The target is the HPr-rel-A system PqqD family peptide chaperone from Lamprocystis.

Target sequence: MKGTTPGGDRYLSPADTRVVATWGAESSVYCRRTGDTHLLSILPAELLAMLPPEPTDLETITTRMARSCAQPVTPEWTARIRSMLDELVRLELVDRLPE

Starting nanobody, numbered sequentially along the chain: QVQLQESGGGLVQAGGSLRLSCATSTHLSSIFAMAWFRQAPGKEREFVAVLESSGGSTDYANSVKNRFTISRDNAKNTVYLQMNSLKPEDTAVYYCAAVGPSGVTDGFYRINNWGQGTQVTVSS

In silico complex, binder last:
């Protein structure tokens, strides 16, 4: 069992942590906290843009992304969204708040 | 660590053309993608163009589409930015960058190295 479980965590994307420029299907993202510049393909860029500054749980995020991308909510979709969120948190572009 | 050296910048009148070069210290095929960025005075560094090594896929910022072309010469380990129909708004220091995967998650990439930059000045 994974303790506080990812299903209970909430995520937020504070506006002051990054600078985003979008071009075609890709976005460049400068992280103010780390000084790094990242390039994101269309799906992680959409996820980052969709996250509001207020904390939002995984189920809500997964459902909104599925609707935006015309995809069903499946275990594979949920795992894909969780993987991208974990990466965004690792890059300090998104904050994870435990339950 | 890949070393990057830009050249080809200068002063040009509006409507003119320049070609920037970026020489790399290693084979271009070993670099996931090469990109150009630019930074105008008082502004943040912004994306201009990218060229992926596999497949040769390219993408451009909307502000430069149809005016700029990114290309490469693998034998010379050099990436180019052909800039046509230049505008005063294109005035900036232009940087080339080596791009690589950020980790195991698809769709995340990192700028591994920046060049030192070359100045482009477009007069009206």
């Amino acid at each position: 069992m994974k303790g506080t479980t990812p299903g209970g965590d909430r995520y937020l994307s504070p506006a002051d942590t990054r600078v985003v420029a979008t071009w075609g299907a890709e976005s460049s993202v400068y992280c103010r906290r780390t000084g790094d510049t990242h390039l994101l393909s269309i799906l992680p860029a959409e996820l980052l843009a969709m996250l509001p500054p207020e904390p939002t749980d995984l189920e809500t995020i997964t459902t909104r992304m599925a609707r935006s991308c015309a995809q069903p909510v499946t275990p594979e979709w949920t795992a894909r969204i969780r993987s991208m969120l974990d990466e965004l948190v690792r890059l300090e572009l998104v904050d994870r708040l435990p339950e | 660590q890949v070393q990057l050296q830009e050249s080809g910048g200068g002063l040009v009148q509006a409507g003119g053309s320049l070609r920037l070069s970026c020489a790399t210290s290693t084979h271009l095929s070993s670099i996931f993608a090469m990109a150009w960025f630019r930074q105008a005075p008082g502004k943040e560094r912004e994306f201009v163009a990218v060229l992926e090594s596999s497949g040769g896929s390219t993408d451009y910022a909307n502000s430069v589409k149809n005016r700029f072309t990114i290309s490469r010469d693998n034998a010379k380990n050099t990436v180019y930015l052909q800039m046509n129909s230049l505008k005063p708004e294109d005035t900036a220091v232009y940087y080339c960058a080596a791009v690589g995967p950020s980790g195991v998650t698809d769709g995340f990439y990192r700028i591994n190295n920046w060049g030192q930059g070359t100045q482009v000045t477009v007069s009206s």

All structures and binding changes described here are computed predictions, not laboratory measurements.

The binder's Phe108, in the CDR3 loop, nestles among the target's Leu40, Pro44, Met84, Glu87, Leu88 and Leu91. Does mutating Phe108 to Tyr weaken or strengthen binding?

It weakens predicted binding, and the candidate cannot be placed reliably on the target. Tyrosine adds only a hydroxyl, so this largely nonpolar pocket may lack the room or the hydrogen-bond partner for it.

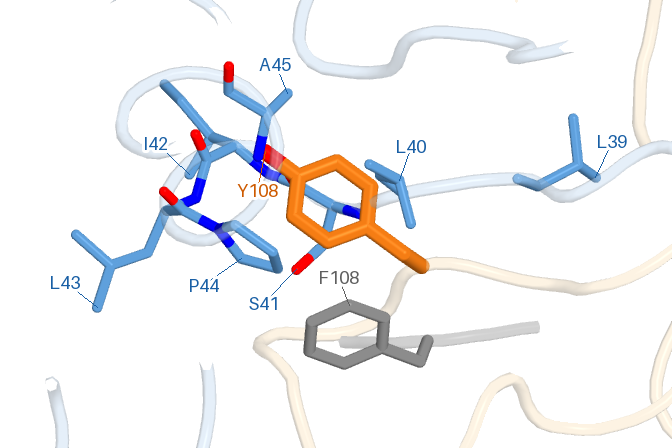
Phe108 to Tyr, laid onto the earlier design's pose, with the old side chain gray, the new one orange and target residues, including Leu40 and Pro44, blue. In every panel, a dashed line is a polar contact in that particular model; the discussion ignores those that don't recur across predictions.

Is Phe108 to Gly, which removes the side chain from that same pocket, a gain or a loss for binding?

Seemingly a loss, according to the prediction. No dependable binding arrangement emerges. Glycine would leave the pocket empty and loosen the loop, and either effect could be responsible.

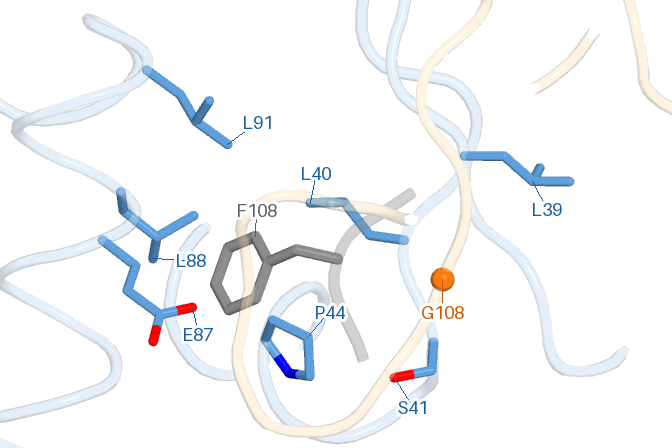
Phe108 to Gly, with target residues including Leu40, Pro44, Leu88 and Leu91.

Further along CDR3, Ile111 rests against the target's Thr37, and their backbones share a hydrogen bond. Might the Ile111 to Leu candidate be expected to bind more poorly?

Yes, poorer binding is expected. The modelled complex is too uncertain to show new contacts. Leucine is just as large and similarly nonpolar but branches farther from the backbone, which suggests that shape matters beside this target strand.

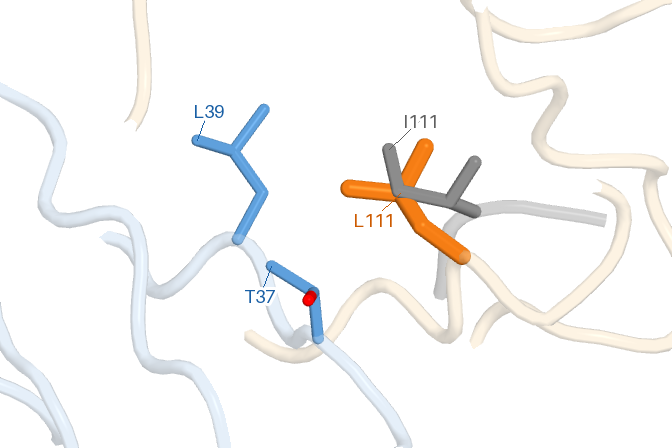
Ile111 to Leu, beside the target's Thr37 and Leu39.

Threonine branches at the beta carbon, as isoleucine does. At the same contact with the target's Thr37, does Ile111 to Thr make a better binder, a worse one or an equivalent?

A worse binder is predicted, with no trustworthy placement. Beta branching alone seems insufficient, perhaps because the smaller, more polar threonine offers too little hydrocarbon surface.

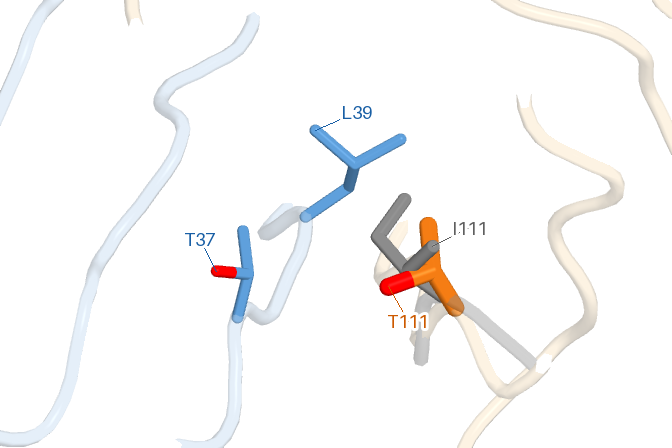
Ile111 to Thr, overlaid on the earlier design's pose, with the target's Thr37 and Leu39.

Gly107 in CDR3 forms a backbone-to-backbone hydrogen bond with Ser41 in a target loop. Does Gly107 to Ala leave binding unchanged?

No, predicted binding goes down, and the nanobody's position becomes uncertain. Glycine can adopt backbone angles that are costly for other residues, and the loop may need that freedom to meet Ser41.

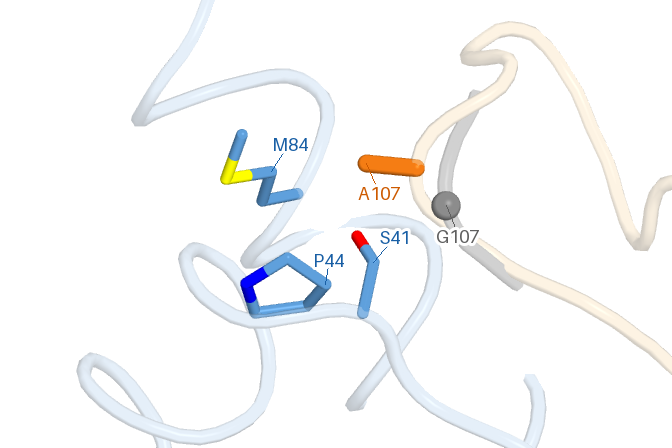
Gly107 to Ala, with the target's Ser41, Pro44 and Met84.

Mutating the binder's Ile111 to His puts a flat, polar ring where an aliphatic side chain meets the target's Thr37. Does this weaken or strengthen binding?

It weakens binding in the prediction, which settles on no convincing complex. Histidine matches neither the shape nor the nonpolar character of isoleucine, and the leucine and threonine results suggest that both count.

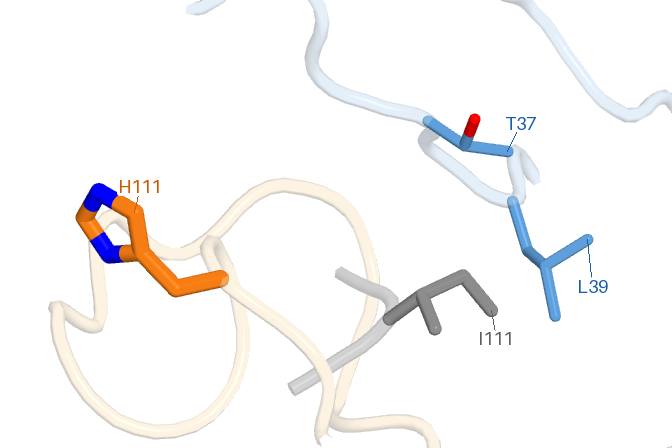
Ile111 to His, superimposed on the earlier design's pose, with the target's Thr37 and Leu39.

Thr105 in CDR3 lies along a target helix, hydrogen bonding to Ser83 and touching Met84 and Glu87. Would you call Thr105 to Ser a gain or a loss?

Seemingly a loss in computed binding, with no reliable structure to inspect. Serine keeps the hydroxyl but lacks the methyl group, which may contribute packing or help restrain the loop.

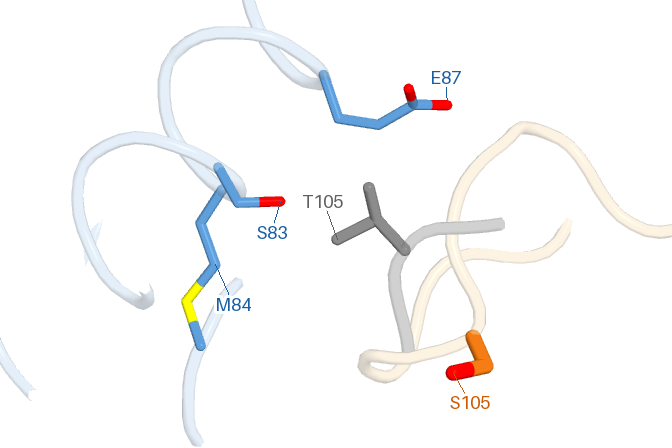
Thr105 to Ser, with the target's Ser83, Met84 and Glu87.

Phe108 to Leu keeps a nonpolar binder side chain at the pocket lined by the target's Leu40, Met84 and Leu88. Might this candidate bind more poorly?

Yes, poorer binding is expected, so the starting nanobody remains the best design so far. The candidate's placement is again doubtful. Together with tyrosine and glycine, leucine suggests that the pocket prefers the size and flatness of a plain phenyl ring.

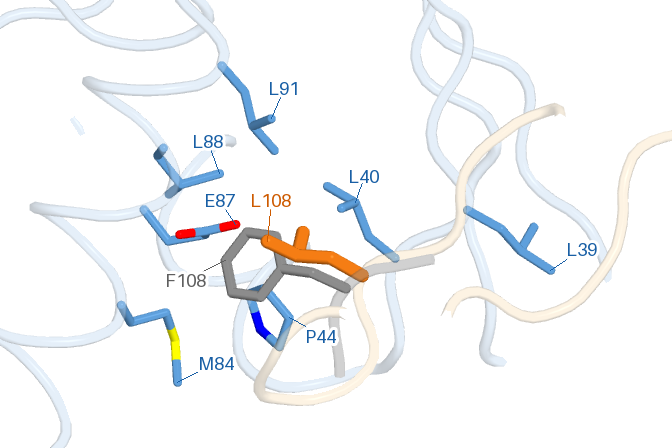
Phe108 to Leu, with target residues including Leu40, Met84, Leu88 and Leu91.

Asp106 in CDR3 only grazes the target's Pro44. How would you evaluate Asp106 to Pro: better binder, worse binder or equivalent?

A better binder is predicted, and this candidate becomes the best design so far. Pro106 also just brushes Pro44, but elsewhere the binder's Phe37 gains contact with the target's Leu39, and its Ser102 with the target's Leu91. Proline restricts the backbone, so it may hold CDR3 in a shape that fits, although removing the negative charge could also contribute.

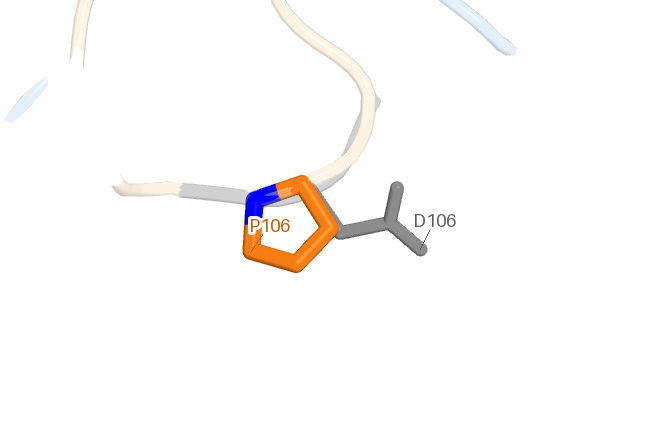
Asp106 to Pro, with no target residue near enough to be drawn.

With Pro106 in place, Val104 in CDR3 has no consistent contact with the target. Does Val104 to Pro leave binding unchanged?

No, predicted binding goes up, and the best design so far now carries both prolines. Pro104 lightly touches the target's Glu87, while Asp59 in CDR2 gains a hydrogen bond to the target's Trp23. With so little direct contact, further stiffening of the loop is a plausible cause.

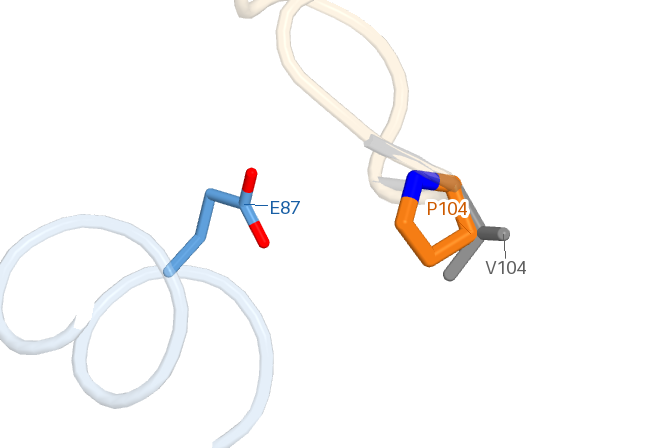
Val104 to Pro, near the target's Glu87.

In this design, Gly107 to Met adds a long side chain where the binder's backbone bonds to the target's Ser41. Does it weaken or strengthen binding?

It weakens predicted binding greatly. Met107 keeps the backbone bond and lies against the target's Ser41, Leu43 and Pro44. At the target's Trp23, the binder's Glu46 gains a contact while Asp59 loses its hydrogen bond. Added contact is therefore no guarantee of improvement. Since alanine also fares poorly, a side chain here may strain the loop or shift how it sits.

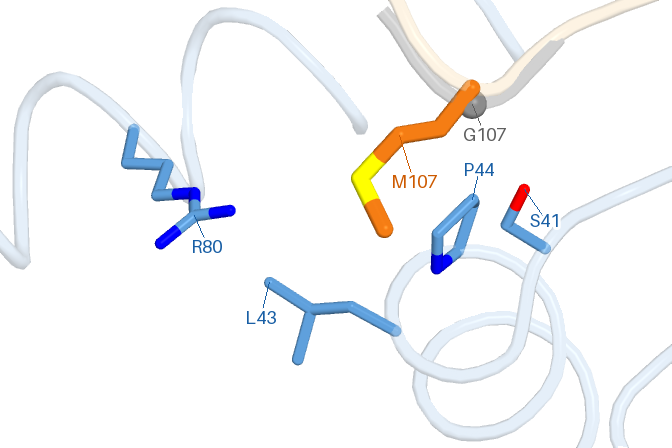
Gly107 to Met, with the target's Ser41, Leu43, Pro44 and Arg80.

In the best design so far, Thr105 touches the target's Met84 and Glu87 but no longer shows a hydrogen bond to Ser83. Is Thr105 to Val a gain or a loss?

Seemingly neither; the prediction is about a wash, and threonine stays. Valine makes the same contacts with a similar shape and no hydroxyl. Read alongside serine, which is tested on the starting design, this suggests that the branched shape matters more than the polar group.

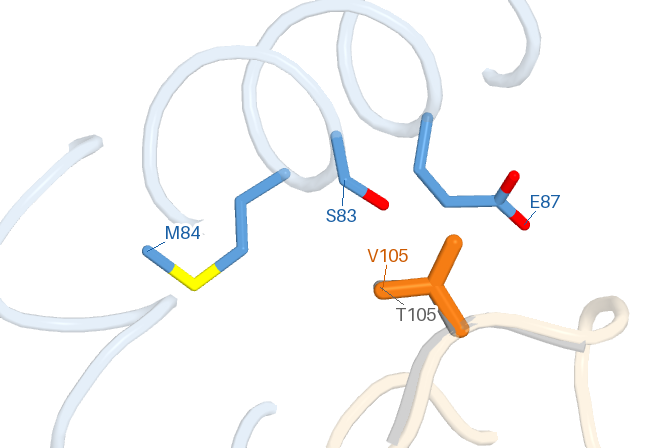
Thr105 to Val, beside the target's Ser83, Met84 and Glu87.

Glu52 in CDR2 sits near the like-charged Glu26 of the target in the starting design, though it now makes no regular contact. Might Glu52 to Arg be expected to bind more poorly?

Yes, poorer binding is expected. Arg52 does form a salt bridge with Glu26, but the hydrogen bond from the binder's Asp59 to the target's Trp23 disappears. Salt bridges often yield little once the cost of shedding water is paid, and this one may not offset the disturbance nearby.

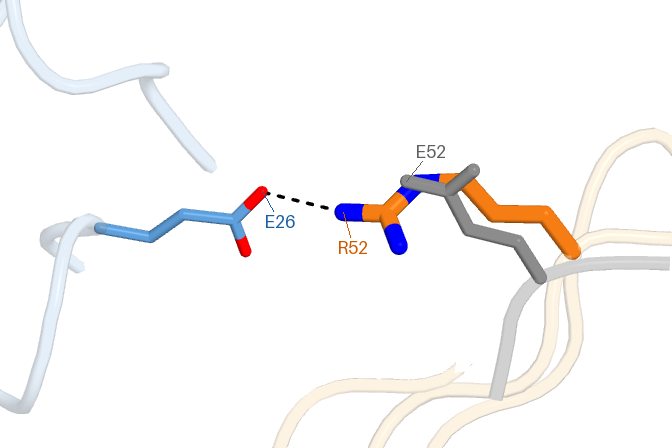
Glu52 to Arg, with the target's Glu26.

With both prolines present, the binder's Ile111 still touches the target's Thr37 and bonds to its backbone. In this setting, is Ile111 to Leu better, worse or equivalent?

A far worse binder is predicted, without a credible docked arrangement. The prolines do not appear to relax the preference for isoleucine, whose nonpolar, beta-branched side chain may support the extended backbone that pairs with the target strand.

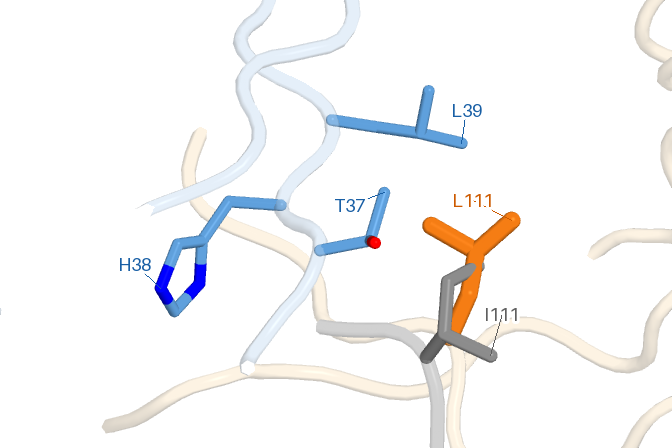
Ile111 to Leu, with the target's Thr37, His38 and Leu39.

Ser102 in CDR3 hydrogen bonds to the target's His38, makes a backbone hydrogen bond to Arg90 and leans on Leu91. Does Ser102 to Arg leave binding unchanged?

No, predicted binding falls sharply, and serine stays. The complex is too uncertain for contacts to explain the drop. Arginine may be too bulky for the site, and it would bring a positive charge close to the target's Arg90.

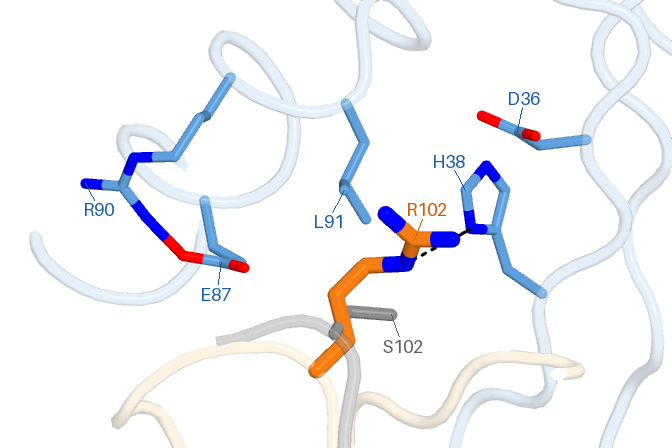
Ser102 to Arg, with target residues including His38, Arg90 and Leu91.

Arg110 in CDR3 lies against the target's Asp36 and His38. Does Arg110 to Thr weaken or strengthen binding?

It strengthens predicted binding greatly, and the mutation is kept. Thr110 gives up the Asp36 contact but stays against His38 and hydrogen bonds to it, while the binder's Gly103 gains a backbone hydrogen bond to the target's Glu87. Threonine favors extended backbones, so it probably suits a position between Tyr109 and Ile111, both of which pair with the target strand.

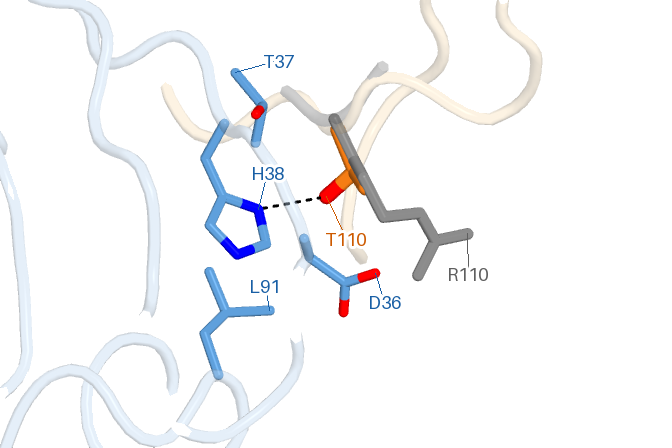
Arg110 to Thr, with the target's Asp36, Thr37, His38 and Leu91.

The best design overall combines Val104 to Pro, Asp106 to Pro and Arg110 to Thr. It is predicted to bind far better than the starting nanobody, and its interface is modelled with confidence.

Final sequence: QVQLQESGGGLVQAGGSLRLSCATSTHLSSIFAMAWFRQAPGKEREFVAVLESSGGSTDYANSVKNRFTISRDNAKNTVYLQMNSLKPEDTAVYYCAAVGPSGPTPGFYTINNWGQGTQVTVSS

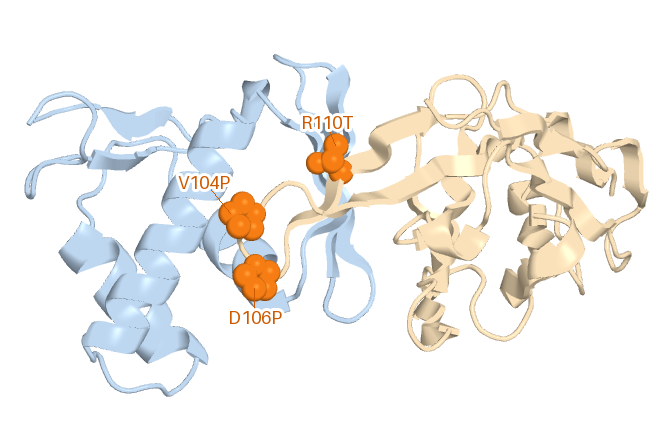
The whole final complex, with the target pale blue, the binder pale orange and the side chains that differ from the start as orange spheres.

Against this target, the predictions favor a CDR3 that pairs backbone to backbone with the target's strand and the loop just after it: the binder's Ile111 with Thr37, Tyr109 with Leu39 and Gly107 with Ser41. They favor glycine at 107, phenylalanine at 108 to fill the nonpolar pocket, a short hydrogen-bonding threonine at 110 facing the target's His38, and isoleucine at 111. Toward the target's helix, they favor a small serine at binder position 102, a beta-branched residue at 105, and prolines at 104 and 106, which probably act through loop shape. The binder's Phe37, Phe47 and Trp114 add framework contacts, though no mutation tests their importance.

The predictions argue against adding a side chain at 107, shrinking the ring at 108 or giving it a hydroxyl, trimming 105 to serine, placing arginine at 102, or treating leucine as interchangeable with isoleucine at 111. They also disfavor arginine at 52, despite its salt bridge to the target's Glu26.